# Fitting a minibinder around an oily helix

An exposed helix lined with valine, leucine and phenylalanine offers a binder plenty of nonpolar surface but few side chains to hydrogen-bond with. The problem is to cover that surface closely without stranding polar groups against it. Here the helix and its flanking loops belong to a PNPLA domain-containing protein from Chloroflexota, and the binder is a 73-residue minibinder. All structures and outcomes below are model predictions, so experiments might show different effects on binding.

Target sequence: MIAFVLSGGGNRGPLQVGALDVLFQKGIRPDLLVGTSAGAINAAYVAARGPDANMEELAHLWHQAKRHVVYPGNVFTIALRVLLGADSFFPGYGIRQLIRRHLPPGVRTFGDLKIPCYLTAVDLRTARLYLFGEDPTAPLEDAIVASASVPGIHPPVEYHGLQLVDGGVVAAVPAGIAMEKGATTLYVINVGYGGEPREPVHGVVNILKRVLDTFVVQSLLRDIGRAAADPHIEMHHIHIRAFDDLPFTDFHHIDEMIEAGRETTEAYLAHPTPFSVEEVLAQGEPVPGARVWEGY

Starting binder: SIKLSRIRIEIVLQLFRAVLDNRDDDDDEDDMELIEEFIDFLKELLESSDGDEIEVSDKRLSRFIRIGEAYNR

The predicted pose of the binder on its target:
Amino acid sequence: MIAFVLSGGGNRGPLQVGALDVLFQKGIRPDLLVGTSAGAINAAYVAARGPDANMEELAHLWHQAKRHVVYPGNVFTIALRVLLGADSFFPGYGIRQLIRRHLPPGVRTFGDLKIPCYLTAVDLRTARLYLFGEDPTAPLEDAIVASASVPGIHPPVEYHGLQLVDGGVVAAVPAGIAMEKGATTLYVINVGYGGEPREPVHGVVNILKRVLDTFVVQSLLRDIGRAAADPHIEMHHIHIRAFDDLPFTDFHHIDEMIEAGRETTEAYLAHPTPFSVEEVLAQGEPVPGARVWEGY
Amino acid sequence: SIKLSRIRIEIVLQLFRAVLDNRDDDDDEDDMELIEEFIDFLKELLESSDGDEIEVSDKRLSRFIRIGEAYNR
Repeated sequence: MIAFVLSGGGNRGPLQVGALDVLFQKGIRPDLLVGTSAGAINAAYVAARGPDANMEELAHLWHQAKRHVVYPGNVFTIALRVLLGADSFFPGYGIRQLIRRHLPPGVRTFGDLKIPCYLTAVDLRTARLYLFGEDPTAPLEDAIVASASVPGIHPPVEYHGLQLVDGGVVAAVPAGIAMEKGATTLYVINVGYGGEPREPVHGVVNILKRVLDTFVVQSLLRDIGRAAADPHIEMHHIHIRAFDDLPFTDFHHIDEMIEAGRETTEAYLAHPTPFSVEEVLAQGEPVPGARVWEGY
Repeated sequence: SIKLSRIRIEIVLQLFRAVLDNRDDDDDEDDMELIEEFIDFLKELLESSDGDEIEVSDKRLSRFIRIGEAYNR
């Protein structure tokens, strides 16, 4: 039972396209998919196409994800939205239209998928993870948009009385869900932050984005660490660190990211390395005058 | 008419100060003129009332909203 687990990654989703291309080329195919945020887009595409999935077609979707599509407007429109009390800096229609145009013909609900697929979101009203994929009548468009609606950046998605936002708040690397659904072999395609120390961050938006990275590290330590320690789980953590300094509004490196994802995945498959919680913790150096508490 | 929160007006003015302090020669001058016009309008609103909510029927607000809607296309 093979699961593909696709992490959140914002504009670095093309790294996952490269990884998927290599896995498919090697004959490694998923029995189920779990995706968060950018990973939800890629997971839903693969699930919709099943054996017919074409990485050139998926790459084309990412080539259409231009800055003006994902983040419409400018500083004036952001200011106006704040002035008028909007729920987010940017409207959500660009991403929604992008997803709608790129769903395969006849694929609109989870029941239309060829492979079981689970997409993560978080309900702001209850602070609970909400998992799309168990209800076959649920619309894929709403699920993907909700999973990718980063708090503050894009608006929450209303769904059956819930107020859903990006699943990365709770389950940035949702390996635990794949295990709960019965997977025994996990291919985790993680394009998130790895826990290494970075330079100080400045600016309100940049600080909020850095906070999301703390959720990624906690998901990494909790979910991936648990999978790696379970003797019944064959876990492949493909961690793609290329383009980790890319501004979140930069959509000019799609082909380079796809290539980097392919190269990293080929290298991993040639020489698989076990995931180590101890190595993640060891990357962190104590700040002067403070010590990192290792219990997290 | 539209009710605007005084604190949101003040937050928006602080946002614009940061933008203007960091602008460069590549910024579109028409966009900067729009921003400056909007700043002046917001300052006038703050000076016209000391309440926590400011009721606005000025046609300039409707114009700014329509401009914002055009950018969202």

The binder meets the target mainly through three helices. Each round edits the best design so far and is compared with it.

## Round 1: Val12 to Ser

Changing Val12 to Ser is predicted to weaken binding sharply. Val12, in the binder's first helix, nestles against the target's Ala79, Val82 and Leu83. With serine, the model cannot place the binder reliably, so the new contacts are unknown. Losing nonpolar surface may be more than this version of the interface can absorb. The edit is dropped.

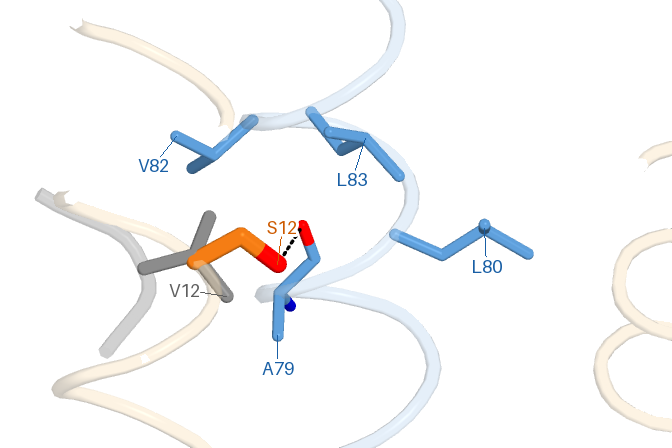
Val12 to Ser beside the target's Ala79, Leu80, Val82 and Leu83, with the old side chain gray, the new one orange and target residues blue. Throughout, dashed lines are the polar contacts of just the one model drawn; the description keeps to bonds found in a majority of the models.

## Round 2: Val19 to Ala

With Val19 changed to Ala, computed binding goes far down. Val19 lies further along the first helix and touches the target's Val75. Alanine has less reach, which could loosen this end of the interface, but the predicted complex is too uncertain to confirm that. Valine stays.

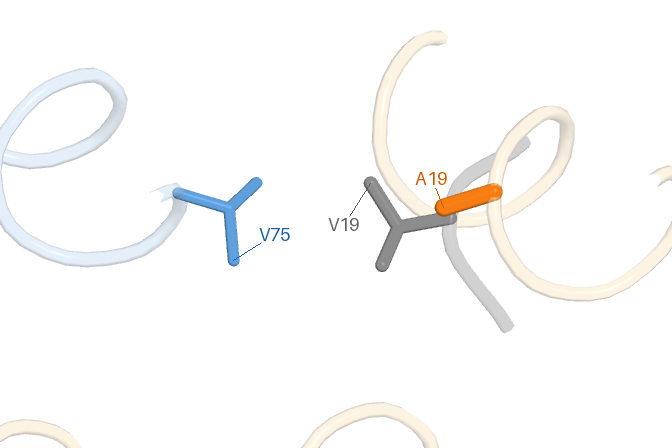
Val19 to Ala, with the target's Val75.

## Round 3: Ile9 to Val and Ile35 to Val

The variant with Ile9 to Val and Ile35 to Val underperforms in silico. Each edit removes one carbon. In the first helix, Val9 still reaches the target's Leu83, while in the second, Val35 loses isoleucine's steady hold on the target's Val75. That gap is a plausible cause, though the edits are not tested separately. Neither is kept.

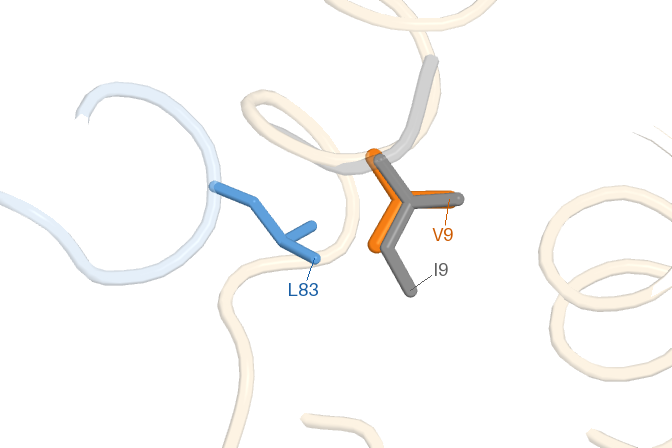
Ile9 to Val, with the target's Leu83.

## Round 4: Asn72 to Leu

Replacing Asn72 with Leu brings a large predicted loss. At the end of the third helix, Asn72 rests against the target's Tyr93 and hydrogen-bonds to it through the binder's backbone. Leu72 gives up both interactions and only grazes the target's Asn74.

Elsewhere, the binder's Arg8 loses its hydrogen bonds to the backbone of the target's Val82 and Leu83. A few new nonpolar contacts appear, but the binder seems to have shifted into a poorer fit. The edit is dropped.

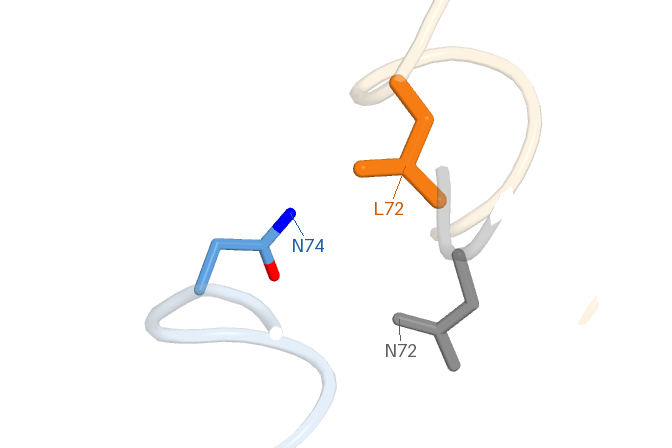
Asn72 to Leu near the target's Asn74, with the old binder laid onto the new pose.

## Round 5: Arg8 to Gln

Changing Arg8 to Gln is predicted to be very damaging. Besides making those hydrogen bonds, this first-helix arginine lies along the target's Leu83 and Gly85, where the target helix ends and its backbone carbonyls can accept hydrogen bonds. Shorter, uncharged glutamine yields no trustworthy placement, so it is unclear which lost property matters. Arginine stays.

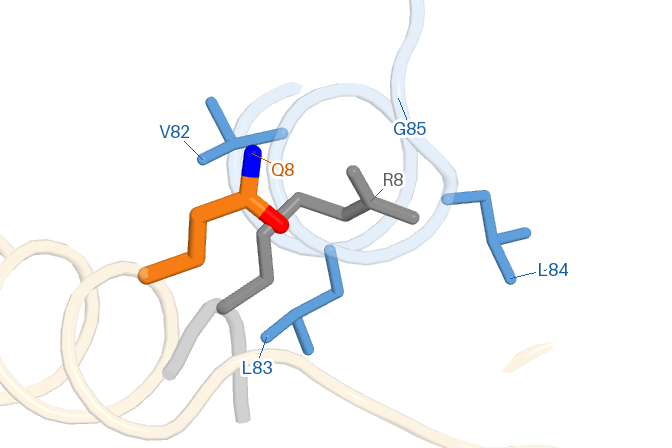
Arg8 to Gln, with the target's Val82, Leu83, Leu84 and Gly85.

## Round 6: Ile35 to Arg

The Ile35 to Arg variant underperforms badly in silico. Isoleucine gives the target's Val75 a nonpolar partner, whereas with arginine the model finds no convincing complex. A charged group is probably costly against this oily surface, and the edit is discarded.

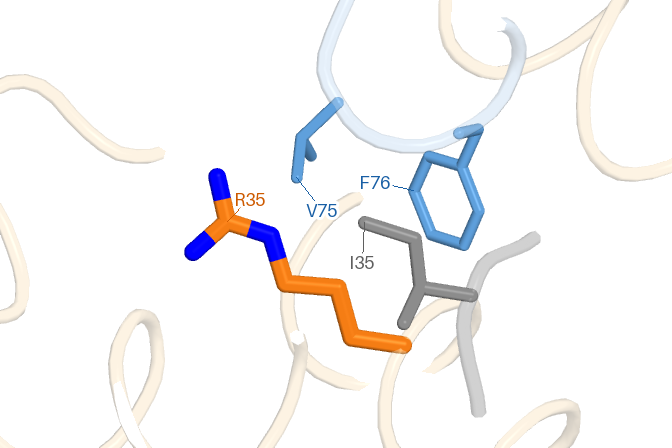
Ile35 to Arg, with the target's Val75 and Phe76.

## Round 7: Asn72 to Tyr

Computed binding goes down when Asn72 becomes Tyr. The new residue lies against the target's Asn74 and Thr77, leaving Tyr93 behind. The binder's Phe64 picks up the target's Leu80 and Leu83, but Arg8 again loses its hydrogen bonds and Val19 slips off the target's Val75. The new contacts apparently fail to repay those losses, so the starting design remains the best design so far.

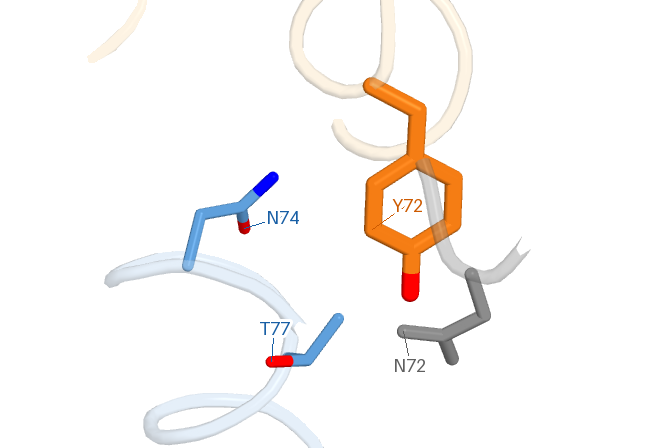
Asn72 to Tyr near the target's Asn74 and Thr77, with the old binder laid onto the new pose.

## Round 8: Leu42 to Tyr and Tyr71 to Phe

Combining Leu42 to Tyr with Tyr71 to Phe gives a large predicted loss. Leu42, in the second helix, touches the target's Leu83, and Tyr71, in the third, covers the target's Phe76 and Thr77. One edit adds a bulky ring and the other removes a hydroxyl. The variant's placement is unreliable and neither edit can be singled out, so both are dropped.

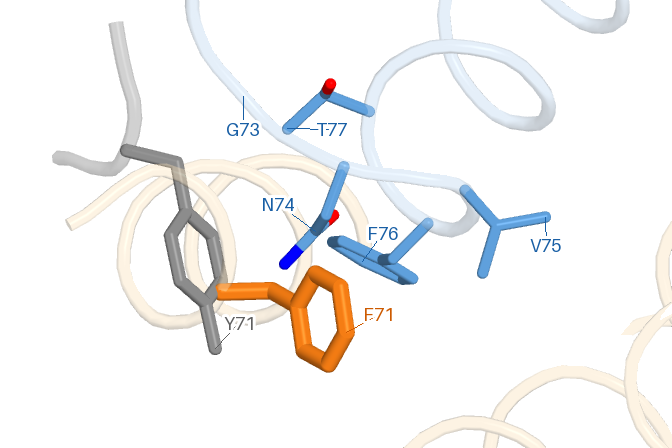
Tyr71 to Phe near the target's Asn74, Phe76 and Thr77, with the variant laid onto the earlier design's pose.

## Round 9: Phe16 to Leu and Tyr71 to Met

Together, Phe16 to Leu and Tyr71 to Met are predicted to strengthen binding. Leu16, in the first helix, preserves the contact with the target's Ala79. Met71 keeps the target's Thr77, though its contact with Phe76 drops out in this prediction. The binder's Phe38 now reaches the target's Leu80, and its Asn72 reaches the target's Thr77.

Trading rigid rings for slimmer side chains may let the helices settle closer. The credit belongs to the pair, and both edits carry forward.

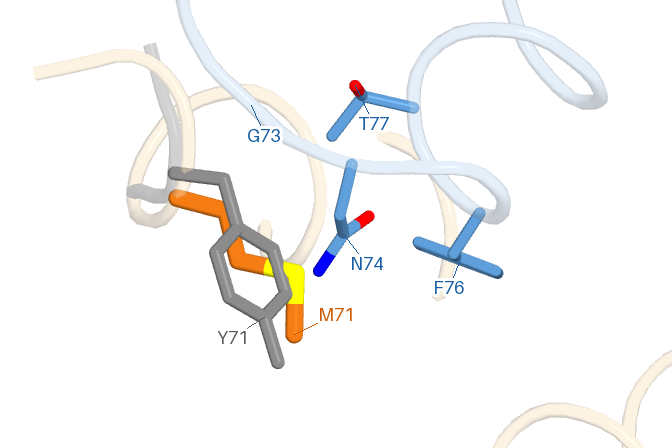
Tyr71 to Met, with the target's Gly73, Asn74, Phe76 and Thr77.

## Round 10: Val19 to Ala and Asp31 to Leu

The variant with Val19 to Ala and Asp31 to Leu outperforms the best design so far in silico. Ala19 still touches the target's Val75. In the second helix, Asp31 only brushes the target's Asn74, while Leu31 rests against it, replacing a charge with nonpolar surface.

Ala19 alone brought a large predicted loss in round 2, so Leu31 or the round 9 edits may compensate for its small size. Both new edits are kept.

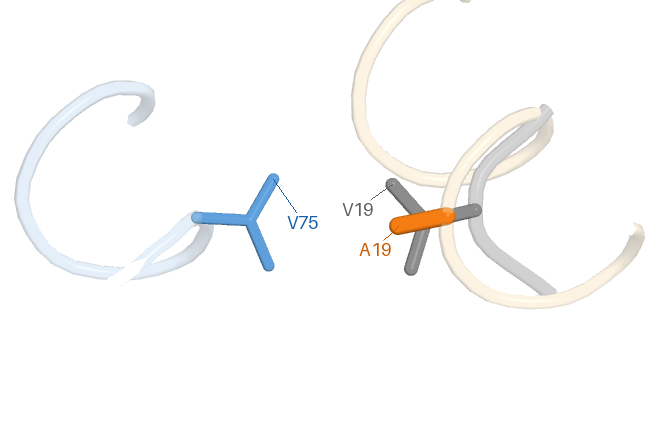
Val19 to Ala, with the target's Val75.

## Round 11: Ile35 to Ala and Met71 to Arg

Pairing Ile35 to Ala with Met71 to Arg is predicted to weaken binding greatly. Ala35 no longer holds the target's Val75. Met71 touches both Phe76 and Thr77 of the target in the best design so far, but Arg71 merely skims its Asn74 and Thr77. The binder's Leu15 also loses the target's Val75 and Ala79. Either edit could be responsible for uncovering this much nonpolar surface, and neither is kept.

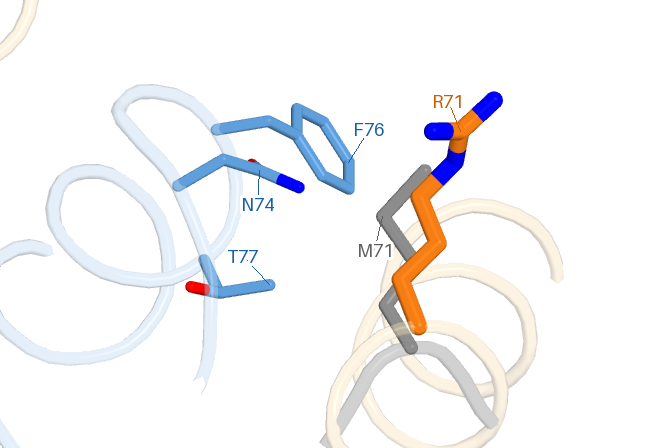
Met71 to Arg, with the target's Asn74, Phe76 and Thr77.

## Round 12: Leu15 to Phe

Changing Leu15 to Phe is predicted to be tolerated, with binding about the same. This first-helix leucine touches the target's Val75 and Ala79, and the ring extends that reach to Ile78. There seems to be room for it, but the contacts do not explain why the extra coverage earns nothing. Leucine stays.

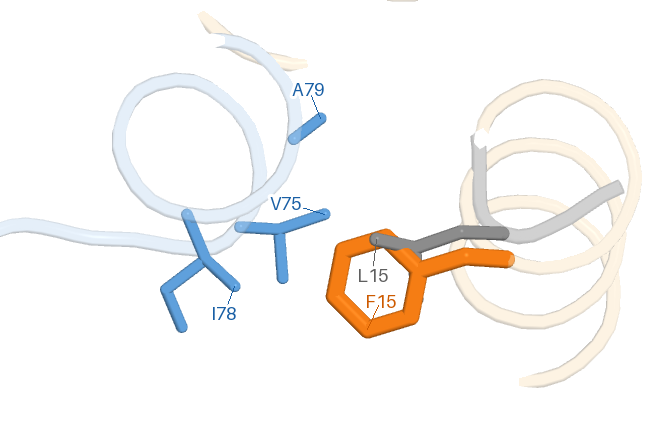
Leu15 to Phe, with the target's Val75, Ile78 and Ala79.

## Round 13: Asn72 to Leu

Changing Asn72 to Leu is predicted to be advantageous. Like the asparagine, Leu72 touches the target's Thr77 and hydrogen-bonds through its own backbone to the target's Tyr93. It also reaches Pro72 and Pro91 in the target's loops, whose nonpolar rings suit leucine.

In round 4, the same edit lost that hydrogen bond. The edits adopted since, perhaps including neighboring Met71, seem to position the helix end so that leucine fits. It carries forward.

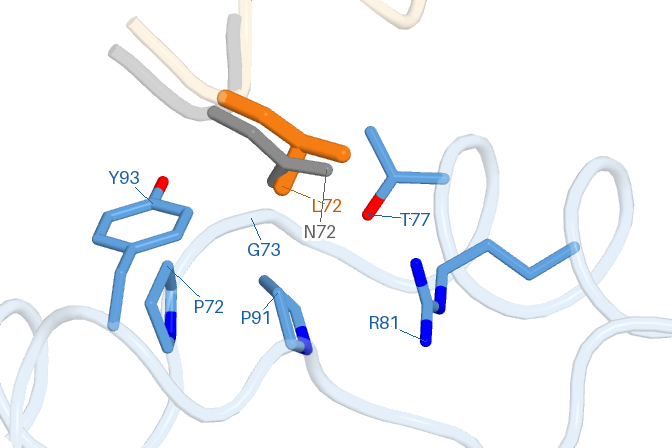
Asn72 to Leu among the target's Pro72, Thr77, Pro91 and Tyr93.

## Round 14: Val12 to Ser and Gln14 to Arg

With Val12 to Ser and Gln14 to Arg, computed binding is essentially unchanged. Ser12 keeps the target's Ala79, gives up nonpolar contact with its Val82 and Leu83, and hydrogen-bonds to the backbone of Ala79 and Leu83. First-helix position 14 makes no lasting target contact with either side chain. The binder's Arg8 and Ile11 gain the target's Val82, while Leu15 loses its contacts.

These trades may cancel, and the revised interface may accommodate serine better than the one in round 1. Neither edit is kept.

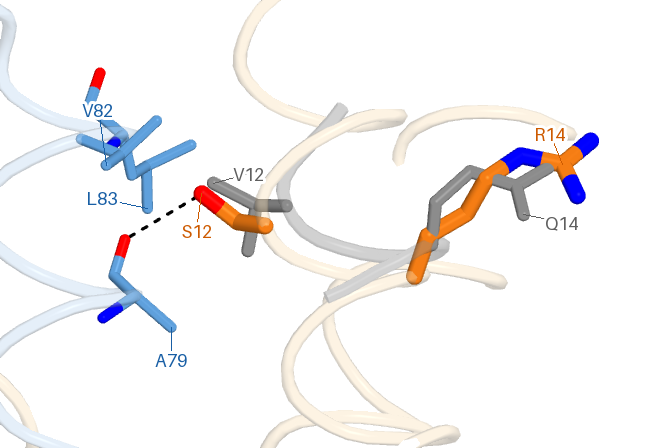
Val12 to Ser and Gln14 to Arg, with the target's Ala79, Val82 and Leu83.

## Round 15: Arg8 to Met

Changing Arg8 to Met is neutral in silico. Arginine hydrogen-bonds to the backbone of the target's Leu83 and lies along Leu83 and Gly85. Methionine only grazes the target's Val82 and Leu83, and the binder's Leu42 also loses that leucine. The contacts do not explain the unchanged outcome, but arginine's hydrogen bond appears dispensable here. With no predicted gain, Arg8 stays.

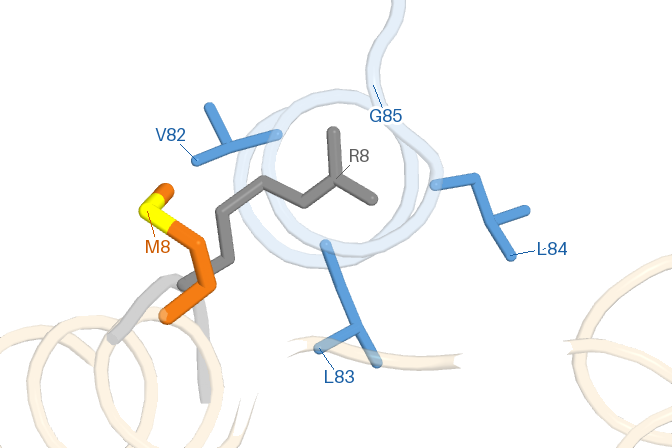
Arg8 to Met, with the target's Val82, Leu83, Leu84 and Gly85.

## The final design

The best design overall comes from round 13 and carries Phe16 to Leu, Val19 to Ala, Asp31 to Leu, Tyr71 to Met and Asn72 to Leu. It far outperforms the start in silico, and the model is confident in its interface.

Final binder: SIKLSRIRIEIVLQLLRAALDNRDDDDDEDLMELIEEFIDFLKELLESSDGDEIEVSDKRLSRFIRIGEAMLR

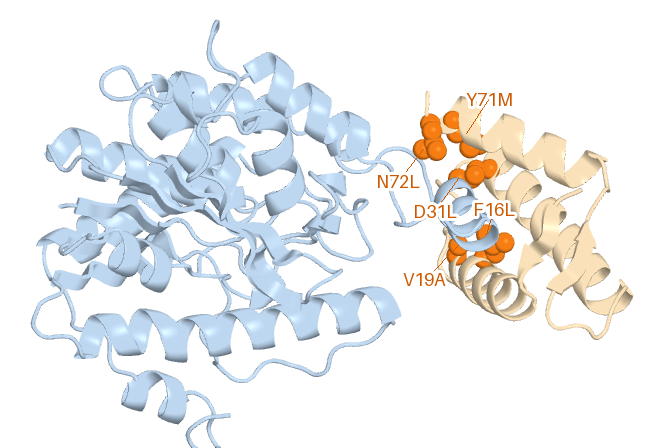
The final complex, with the target pale blue, the binder pale orange and side chains that differ from the start as orange spheres.

## What this target wants

The predictions favor a continuous nonpolar cover over the target helix. The binder's Leu4, Ile9, Val12, Phe38 and Leu42 surround the target's Leu83. Binder residues Leu34, Phe38, Phe64, Ile67 and Met71 enclose the target's Phe76, while Leu15, Ala19 and Ile35 meet its Val75.

Aliphatic side chains are favored as pairs at binder positions 16 and 71 (Leu and Met) and 19 and 31 (Ala and Leu). With those in place, Leu72 can reach the target's prolines while keeping its backbone hydrogen bond to the target's Tyr93.

The predictions argue against charging or shortening Ile35, since every variant that changes it loses computed binding, and they give no support to Tyr42 or Arg71, each tried only in a pair. Arg8, Val12 and Val19 are sensitive in the starting binder but more forgiving in later variants, so each edit is best judged alongside the side chains already in place.